# Antibody Fv variants against the chaperone NapD

The target was the chaperone NapD from Aggregatibacter actinomycetemcomitans.

Target sequence: MNKTDILTMEDAKDWHIVGLVVQGKPQKIPVIRTALLAIPHTEIPTFDENIGKIVAVMQSHDPHVLLKNMESVKEIDGVITVSLIYHQQDEQPE

Starting Fv, numbered sequentially along each chain: VH: QVQLVQSGAEVKKPGASVKVSCKASGYRTFLYPIHWVRQAPGQGLEWMGYIFAILDETKYNEKFKGKATMTSDTSASTAYMELSSLRSDDTAVYYCARTGRRKLALAYWGQGTTVTVSS VL: DIVMTQSPSTLSASVGDRVTITCKASQSIDKFLAWYQQKPGKAPKLLISDASRLQSGVPSRFSGSGSGTEFTLTISSLQPDDFATYFCQQAYTSSSTFGQGTKLEIK

Structure prediction before any mutation:
């Protein structure tokens, strides 16, 4: 598995993909999941409401848009922290 | 492109154990947990839990704690589910499954592995 | 645990019929509900996620609706390929649960 520092967004050619761990208040997990899924090209591979954790995958062909979308996660009601756990340039998403 | 291929059928005696494999191929397999779902003969689907290799995490349905052990070998892109102390009521088809993009539902399924426990 | 209850358990219908299958949750699950089709000897196939979002490649005669505690799967005009068992699943909690299934049989 790649460390968060292996690739930068400036090195990407087509699509940028990031994996995030979103920590939030346990009771807010449903609200946070809904808000995350409203962000373009955002997926939730898994979550655990009991410990307030969501794993999200975000993508964009424009690294500026991706950074903006990542920053917007911090503003979602109930989000405590957002940690980058994965970054890779990848083929077009399905 | 995402494919989940499971190991073949097993016939076991009560008290034995069995280890079912699920080889994942396709794009971004390591970014998604592998779920396990049981279906006893003529019965519905039961979620057993998942293994998420990238975070070294497992989560079990309480019903299967102590019965099932989920592991993975990321170098082989393979998830495993081991059932211990088999009883006749462990006879079932065991599926592995994975979520798809933008969905929390299980979009990709293995073909199933039939485990038969008989004396 | 969130209990998912499907009705009816068995449904007999003819080609061309419009059928509706209901799934009730023991508590609100917002729209975190999926529907699956399963034929004998085969793995389940995802039809609908998020209560109403049709999976790619699924015929448009399938539709889903509902939120909160009550959800429906509708097949607008049954085809021979649609005789199968249908399951709902809640994805509201990380310990997910399935409904008990509805068998759709040819009349």
């Amino acid at each position: 598995m790649n460390k968060t520092d292996i690739l930068t967004m400036e090195d990407a050619k087509d699509w940028h993909i990031v994996g995030l761990v979103v920590q939030g208040k346990p009771q807010k997990i449903p609200v946070i999941r809904t808000a995350l899924l409203a962000i373009p090209h955002t997926e939730i591979p898994t979550f655990d409401e009991n410990i307030g954790k969501i794993v999200a995958v975000m993508q964009s062909h424009d690294p500026h848009v991706l950074l903006k979308n990542m920053e917007s996660v911090k503003e979602i009601d109930g989000v405590i922290t957002v940690s980058l756990i994965y970054h890779q340039q990848d083929e077009q998403p399905e | 492109q995402v494919q989940l291929v499971q190991s073949g059928a097993e016939v076991k005696k009560p008290g034995a154990s069995v280890k079912v494999s699920c080889k994942a191929s396709g794009y971004r397999t390591f970014l998604y947990p592998i779920h396990w779902v049981r279906q006893a003969p003529g019965q519905g689907l039961e979620w057993m839990g998942y293994i998420f290799a990238i975070l070294d995490e497992t989560k079990y349905n309480e019903k299967f704690k102590g019965k099932a052990t989920m592991t993975s070998d990321t170098s082989a892109s393979t998830a495993y589910m081991e059932l211990s102390s088999l009883r006749s009521d462990d006879t079932a088809v065991y599926y592995c499954a994975r979520t798809g993009r933008r969905k929390l539902a299980l979009a990709y399924w293995g073909q199933g592995t039939t485990v038969t426990v008989s004396s | 645990d969130i209990v998912m209850t499907q009705s009816p358990s068995t449904l007999s219908a003819s080609v061309g019929d419009r059928v509706t299958i209901t799934c009730k949750a023991s508590q609100s699950i917002d729209k975190f509900l999926a529907w699956y089709q399963q034929k004998p000897g085969k793995a389940p196939k995802l039809l609908i996620s998020d209560a109403s979002r049709l999976q790619s490649g699924v015929p448009s005669r399938f539709s889903g609706s509902g939120s909160g505690t009550e959800f429906t799967l509708t097949i607008s005009s049954l085809q021979p390929d649609d005789f199968a068992t249908y399951f709902c699943q809640q994805a509201y909690t990380s310990s997910s649960t399935f409904g008990q299934g509805t068998k759709l049989e040819i009349k």

All structures and binding changes described here were computed by a model, and none was measured.

## Trial 1: Heavy-chain E57R and light-chain Y92K

Heavy-chain E57 formed a salt bridge with target K53, while light-chain Y92 lay against target P30 and hydrogen-bonded through its backbone to R33. The variant scored below the starting design and could not be placed reliably on the target. Charge repulsion is a plausible cause, since each edit put a positive side chain near a positive target residue.

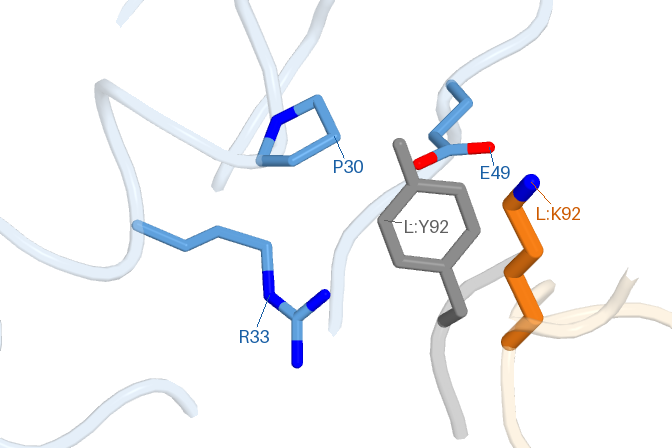
Light-chain Y92K near target P30, R33 and E49, with the old side chain gray, the new one orange and target residues blue. Throughout, dashed lines are the polar contacts of just the one model drawn; the text follows the consensus of the predictions, so the two can differ.

## Trial 2: Heavy-chain L31I and light-chain S94G

Heavy-chain L31 touched target Y86, and light-chain S94 contacted target F47 and bonded to E49 through both backbone and side chain. Computed binding went down sharply, and the predicted complex was uncertain. Glycine removes the hydroxyl and may have loosened CDR-L3, although isoleucine's different branching could also have contributed.

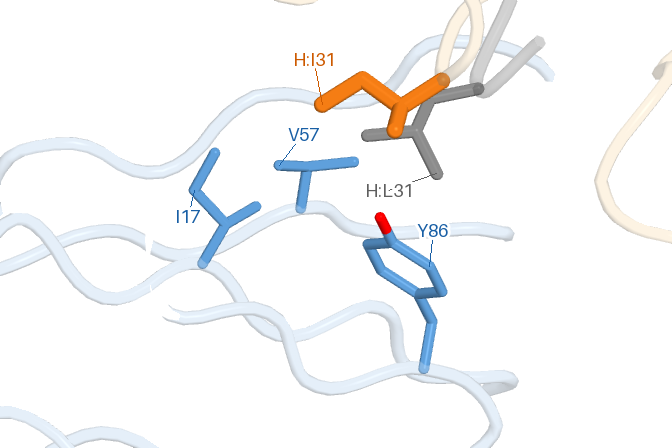
Heavy-chain L31I beside target I17, V57 and Y86.

## Trial 3: Heavy-chain R28N/L104W

Heavy-chain R28 touched target I17, hydrogen-bonded to Q59 and paired with D90, while heavy-chain L104 rested on target I44. The edits were predicted to be harmless, but brought no gain and were not kept. The asparagine bonded to target Y86 and Q88, and the tryptophan met T46 and F47. These new contacts may have offset the lost ones.

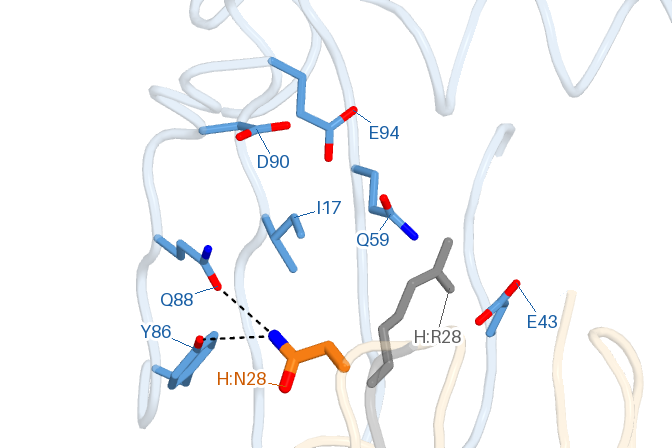
Heavy-chain R28N among target I17, Q59, Y86, Q88 and D90.

## Trial 4: Heavy-chain Y32N and light-chain Y92W

Heavy-chain Y32 covered target E43 and P45 and hydrogen-bonded to E43, while light-chain Y92 engaged target P30 and R33. The variant was predicted to bind worse, and its contacts could not be assigned with confidence. Asparagine may have been too short to replace tyrosine, or tryptophan may have fitted poorly against the proline.

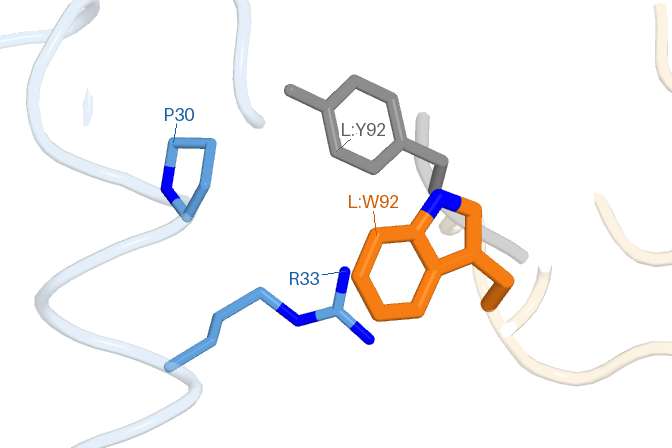
Light-chain Y92W beside target P30 and R33.

## Trial 5: Heavy-chain Y27W/R28N

Heavy-chain Y27 only grazed target I17, D90 and E91, whereas its neighbor R28 engaged target I17, Q59 and D90. This pair scored below the starting design, which remained the best design so far. No dependable binding geometry emerged. Because R28N had been tolerated in trial 3, the larger ring was a possible cause, but L104W might have masked a cost there.

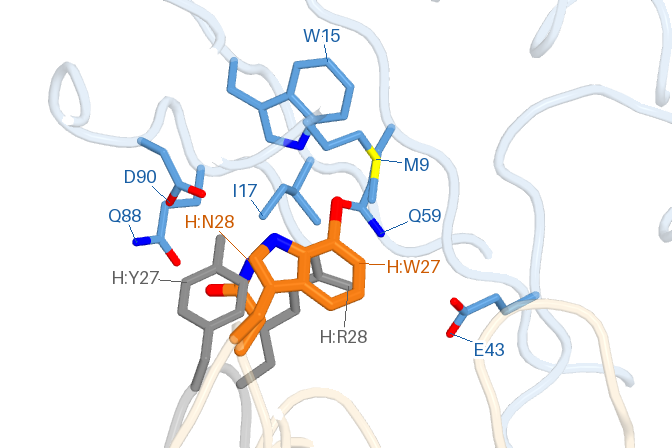
Heavy-chain Y27W/R28N near target W15, I17, Q59 and D90.

## Trial 6: Heavy-chain K103S and light-chain A91D

Heavy-chain K103 had no lasting target contact, and light-chain A91 reached target R33 only through a backbone hydrogen bond. Computed binding went up greatly, and both edits were carried forward.

The aspartate kept the backbone bond and added a salt bridge to target R33. The serine brushed target L37, and heavy-chain K59 lost its bridge to target D48. Adding an acid and removing a lysine probably both suited the target arginine, but their effects were not separated.

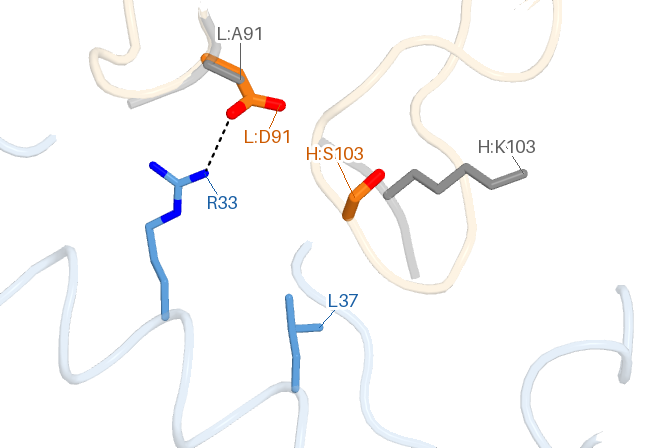
Light-chain A91D and heavy-chain K103S with target R33 and L37.

## Trial 7: Light-chain F32V/Y92A

Both light-chain aromatic residues, F32 and Y92, contacted target P30 and R33. The variant scored far below the best design so far. Valine made no stable contact, alanine only grazed target N50, and the Fv shifted, exchanging several heavy-chain contacts for bonds to the target's backbone or its R33. The rings probably helped seat the light chain in a way that small side chains could not.

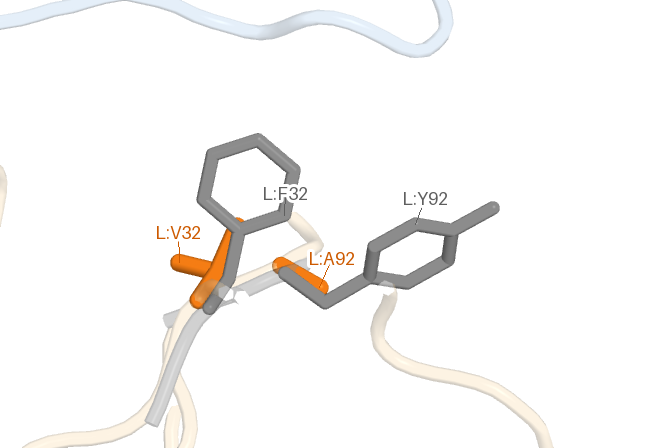
Light-chain F32V/Y92A, with the old binder overlaid on the new pose and no target residue near enough to draw.

## Trial 8: Heavy-chain Y27H/R101L

Heavy-chain Y27 lightly touched target E10, and heavy-chain R101 lay against target I6 and formed a salt bridge with E43. The edits were predicted to be harmful. Histidine held no persistent contact, and leucine still touched target E43 but could not pair with its charge. A hydrophobic side chain may have suited this acidic site poorly.

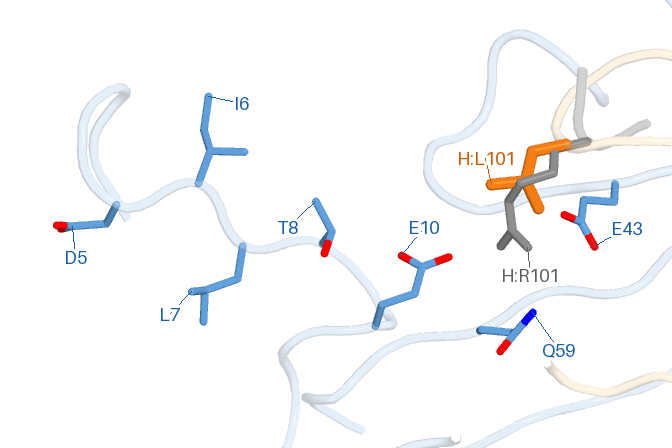
Heavy-chain R101L near target D5, I6, E10 and E43.

## Trial 9: Heavy-chain G26H/L104F

Heavy-chain G26 had no regular partner, while heavy-chain L104 nestled among target R33, I44 and F47. Computed binding went down steeply. Histidine bonded to target E94, and phenylalanine settled on P45, T46 and F47. Meanwhile, heavy-chain F30 left target Y86, heavy-chain Y50 lost its bond to target T46, and heavy-chain R101 lost its salt bridge. These indirect losses may explain the result better than bulk alone, since tryptophan had been tolerated at position 104 earlier.

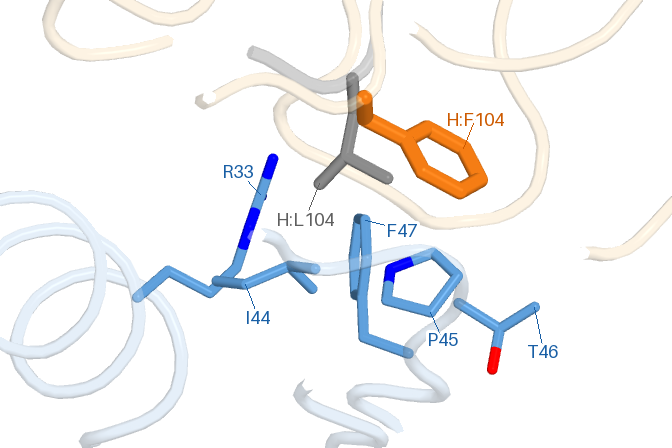
Heavy-chain L104F with target R33, I44, P45, T46 and F47.

## Trial 10: Heavy-chain R101L and light-chain T93W

Heavy-chain R101 contacted target I6 and E43, and light-chain T93 touched target E49. The variant was predicted to bind much worse. Tryptophan added contact with target P30, and heavy-chain Y27 gained a bond to target Q59, but leucine again left E43 without the arginine's charge. Placing hydrophobic groups against both target glutamates may have outweighed the gains.

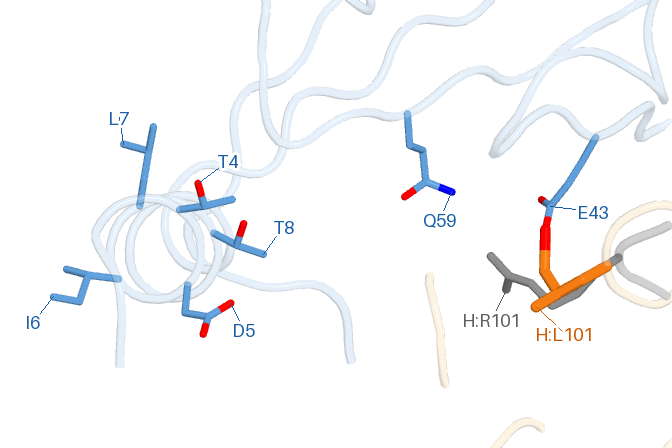
Heavy-chain R101L near target I6, E43 and Q59.

## Trial 11: Heavy-chain R101Y and light-chain T93F

Aromatic rings replaced the same two residues, which faced target E43 and E49 respectively. The result scored below the best design so far. Each ring touched its glutamate, but the salt bridge and the contact with target I6 were gone. Large, mostly nonpolar groups again seemed a poor match for carboxylates.

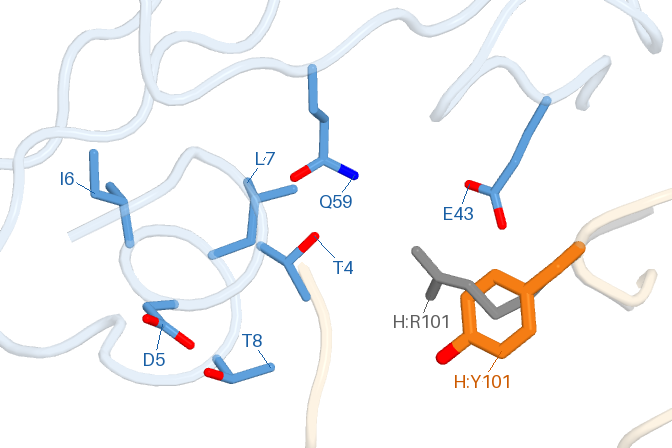
Heavy-chain R101Y near target D5, I6 and E43.

## Trial 12: Heavy-chain T29F/I54L

Heavy-chain T29 had no consistent target contact, and heavy-chain I54 rested against target Y86. The pair was predicted to be helpful and was kept. Leucine reached both target I85 and Y86, although heavy-chain Y50 lost its bond to target T46. Broader coverage of this hydrophobic strand may have helped. Phenylalanine found no steady partner, so contacts did not explain any part it played.

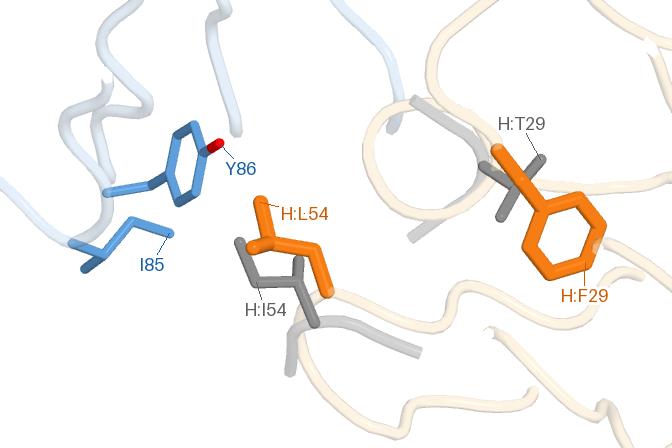
Heavy-chain T29F/I54L with target I85 and Y86.

## Trial 13: Heavy-chain R28Y/T99V

Heavy-chain R28 touched target I17 and paired with D90, whereas heavy-chain T99 made no sustained contact. Computed binding went up, and this became the best design so far.

Tyrosine lay against target M1 and I17 and hydrogen-bonded to D90, while valine met P45. Heavy-chain Y50 traded packing for a hydrogen bond at target T46, and heavy-chain L104 regained target R33. Added nonpolar contact was a likely benefit, though neither edit was tested alone.

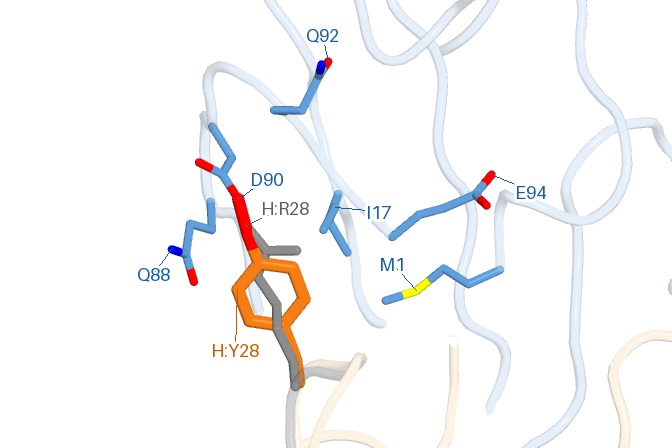
Heavy-chain R28Y near target M1, I17 and D90.

## Trial 14: Heavy-chain Y27F/L31Y

Heavy-chain Y27 skimmed target M1, and heavy-chain L31 sat against target V57 and Y86. The variant was predicted to bind worse. Phenylalanine made no lasting contact, while the new tyrosine additionally reached target I17 and bonded to Q88. Packing grew elsewhere too, but heavy-chain E57 lost its salt bridge to target K53, which may have cost more than the added contacts supplied.

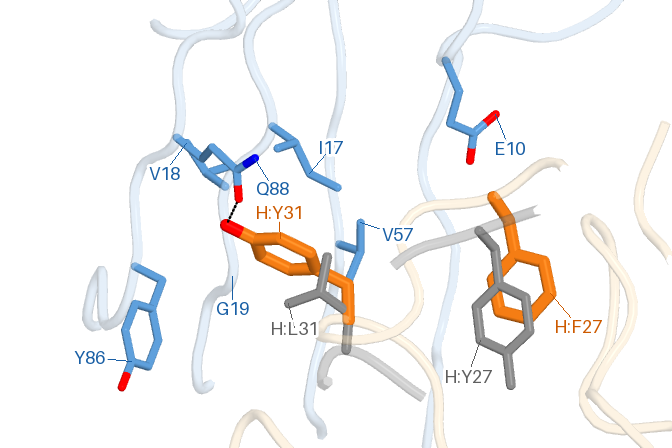
Heavy-chain Y27F/L31Y with target I17, V57, Y86 and Q88.

## Trial 15: Heavy-chain R102N and light-chain D30W

Heavy-chain R102 and light-chain D30 made only glancing contact with target L37 and P30 respectively. Computed binding was about unchanged, and the edits were not retained. Asparagine remained marginal, while tryptophan lay across target P30 and V31. Extra packing at this edge of the interface apparently offered little net benefit.

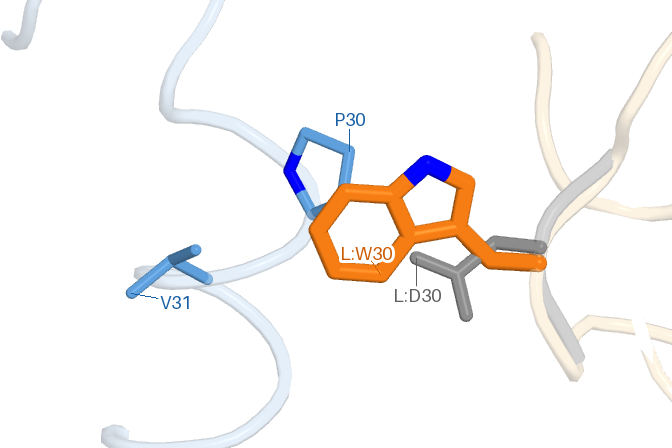
Light-chain D30W beside target P30 and V31.

## Trial 16: Heavy-chain Y28R/R101T

Heavy-chain Y28 engaged target M1, I17 and D90, and heavy-chain R101 paired with target E43. The variant scored about level with the best design so far and was not adopted. The restored arginine touched only target I17, and threonine touched E43 without a salt bridge. The contacts did not explain this tolerance, but it suggested that the bridge was dispensable when a small polar residue occupied position 101.

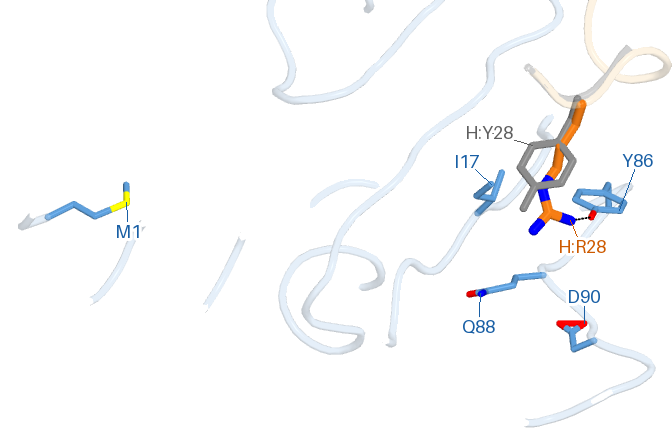
Heavy-chain Y28R near target M1, I17 and D90.

## Trial 17: Heavy-chain R101W and light-chain D30F

Heavy-chain R101 bridged to target E43, and light-chain D30 just reached target P30. Together the edits were predicted to be harmful and were dropped. Tryptophan lay against target E43 and phenylalanine against P30. Since light-chain position 30 had tolerated a ring in trial 15, the bulky hydrophobic group beside the glutamate was the likelier cause.

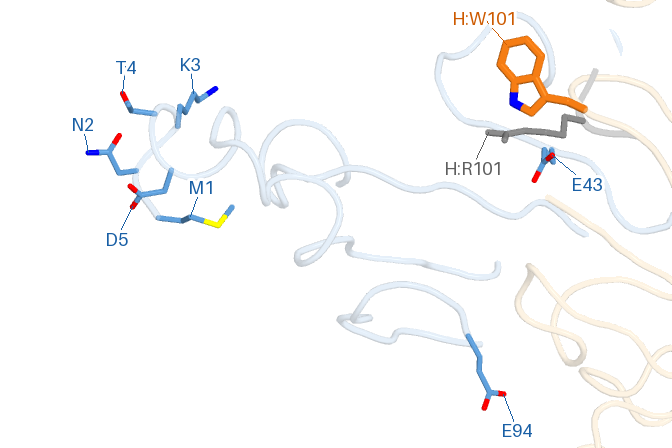
Heavy-chain R101W near target M1, D5 and E43.

## Final design and predicted preferences

The best design overall came from trial 13 and carried heavy-chain R28Y/T29F/I54L/T99V/K103S and light-chain A91D. It was predicted to bind far better than the start, with a confidently modelled interface.

Final sequence: VH: QVQLVQSGAEVKKPGASVKVSCKASGYYFFLYPIHWVRQAPGQGLEWMGYIFALLDETKYNEKFKGKATMTSDTSASTAYMELSSLRSDDTAVYYCARVGRRSLALAYWGQGTTVTVSS VL: DIVMTQSPSTLSASVGDRVTITCKASQSIDKFLAWYQQKPGKAPKLLISDASRLQSGVPSRFSGSGSGTEFTLTISSLQPDDFATYFCQQDYTSSSTFGQGTKLEIK

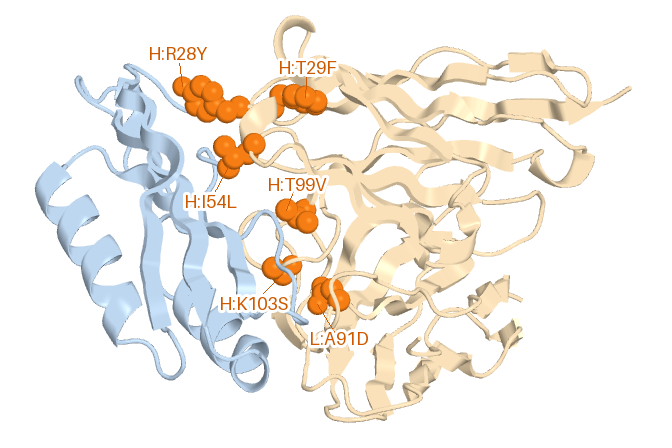
The final complex, with the target pale blue, the binder pale orange and side chains that differ from the start as orange spheres.

The predictions favored complementary charges around a nonpolar center, although paired edits left individual contributions uncertain. At the target's P30 and R33, they favored acidic light-chain D91 and aromatic F32 and Y92, together with neutral heavy-chain S103 and aliphatic L104. Light-chain T93 and S94 supplied small polar groups at target E49. Heavy-chain E57 matched target K53, while heavy-chain Y32, R98 and R101 gave target E43 a hydrogen bond and positive charge.

Target P45, T46 and V55 were met by heavy-chain P33, Y50, F52 and V99, with the tyrosine providing a hydrogen bond. Hydrophobic heavy-chain F30, L31 and L54 covered the target's I85 and Y86 strand, and heavy-chain position 28 accepted tyrosine or arginine against target I17.

The predictions disfavored variants that put large hydrophobic residues at heavy-chain 101 or light-chain 93, set positive charges against target K53 and R33, or removed the interface's aromatic rings or the light-chain S94 hydroxyl. Larger side chains that gained contacts while existing salt bridges were lost also tended to lower computed binding.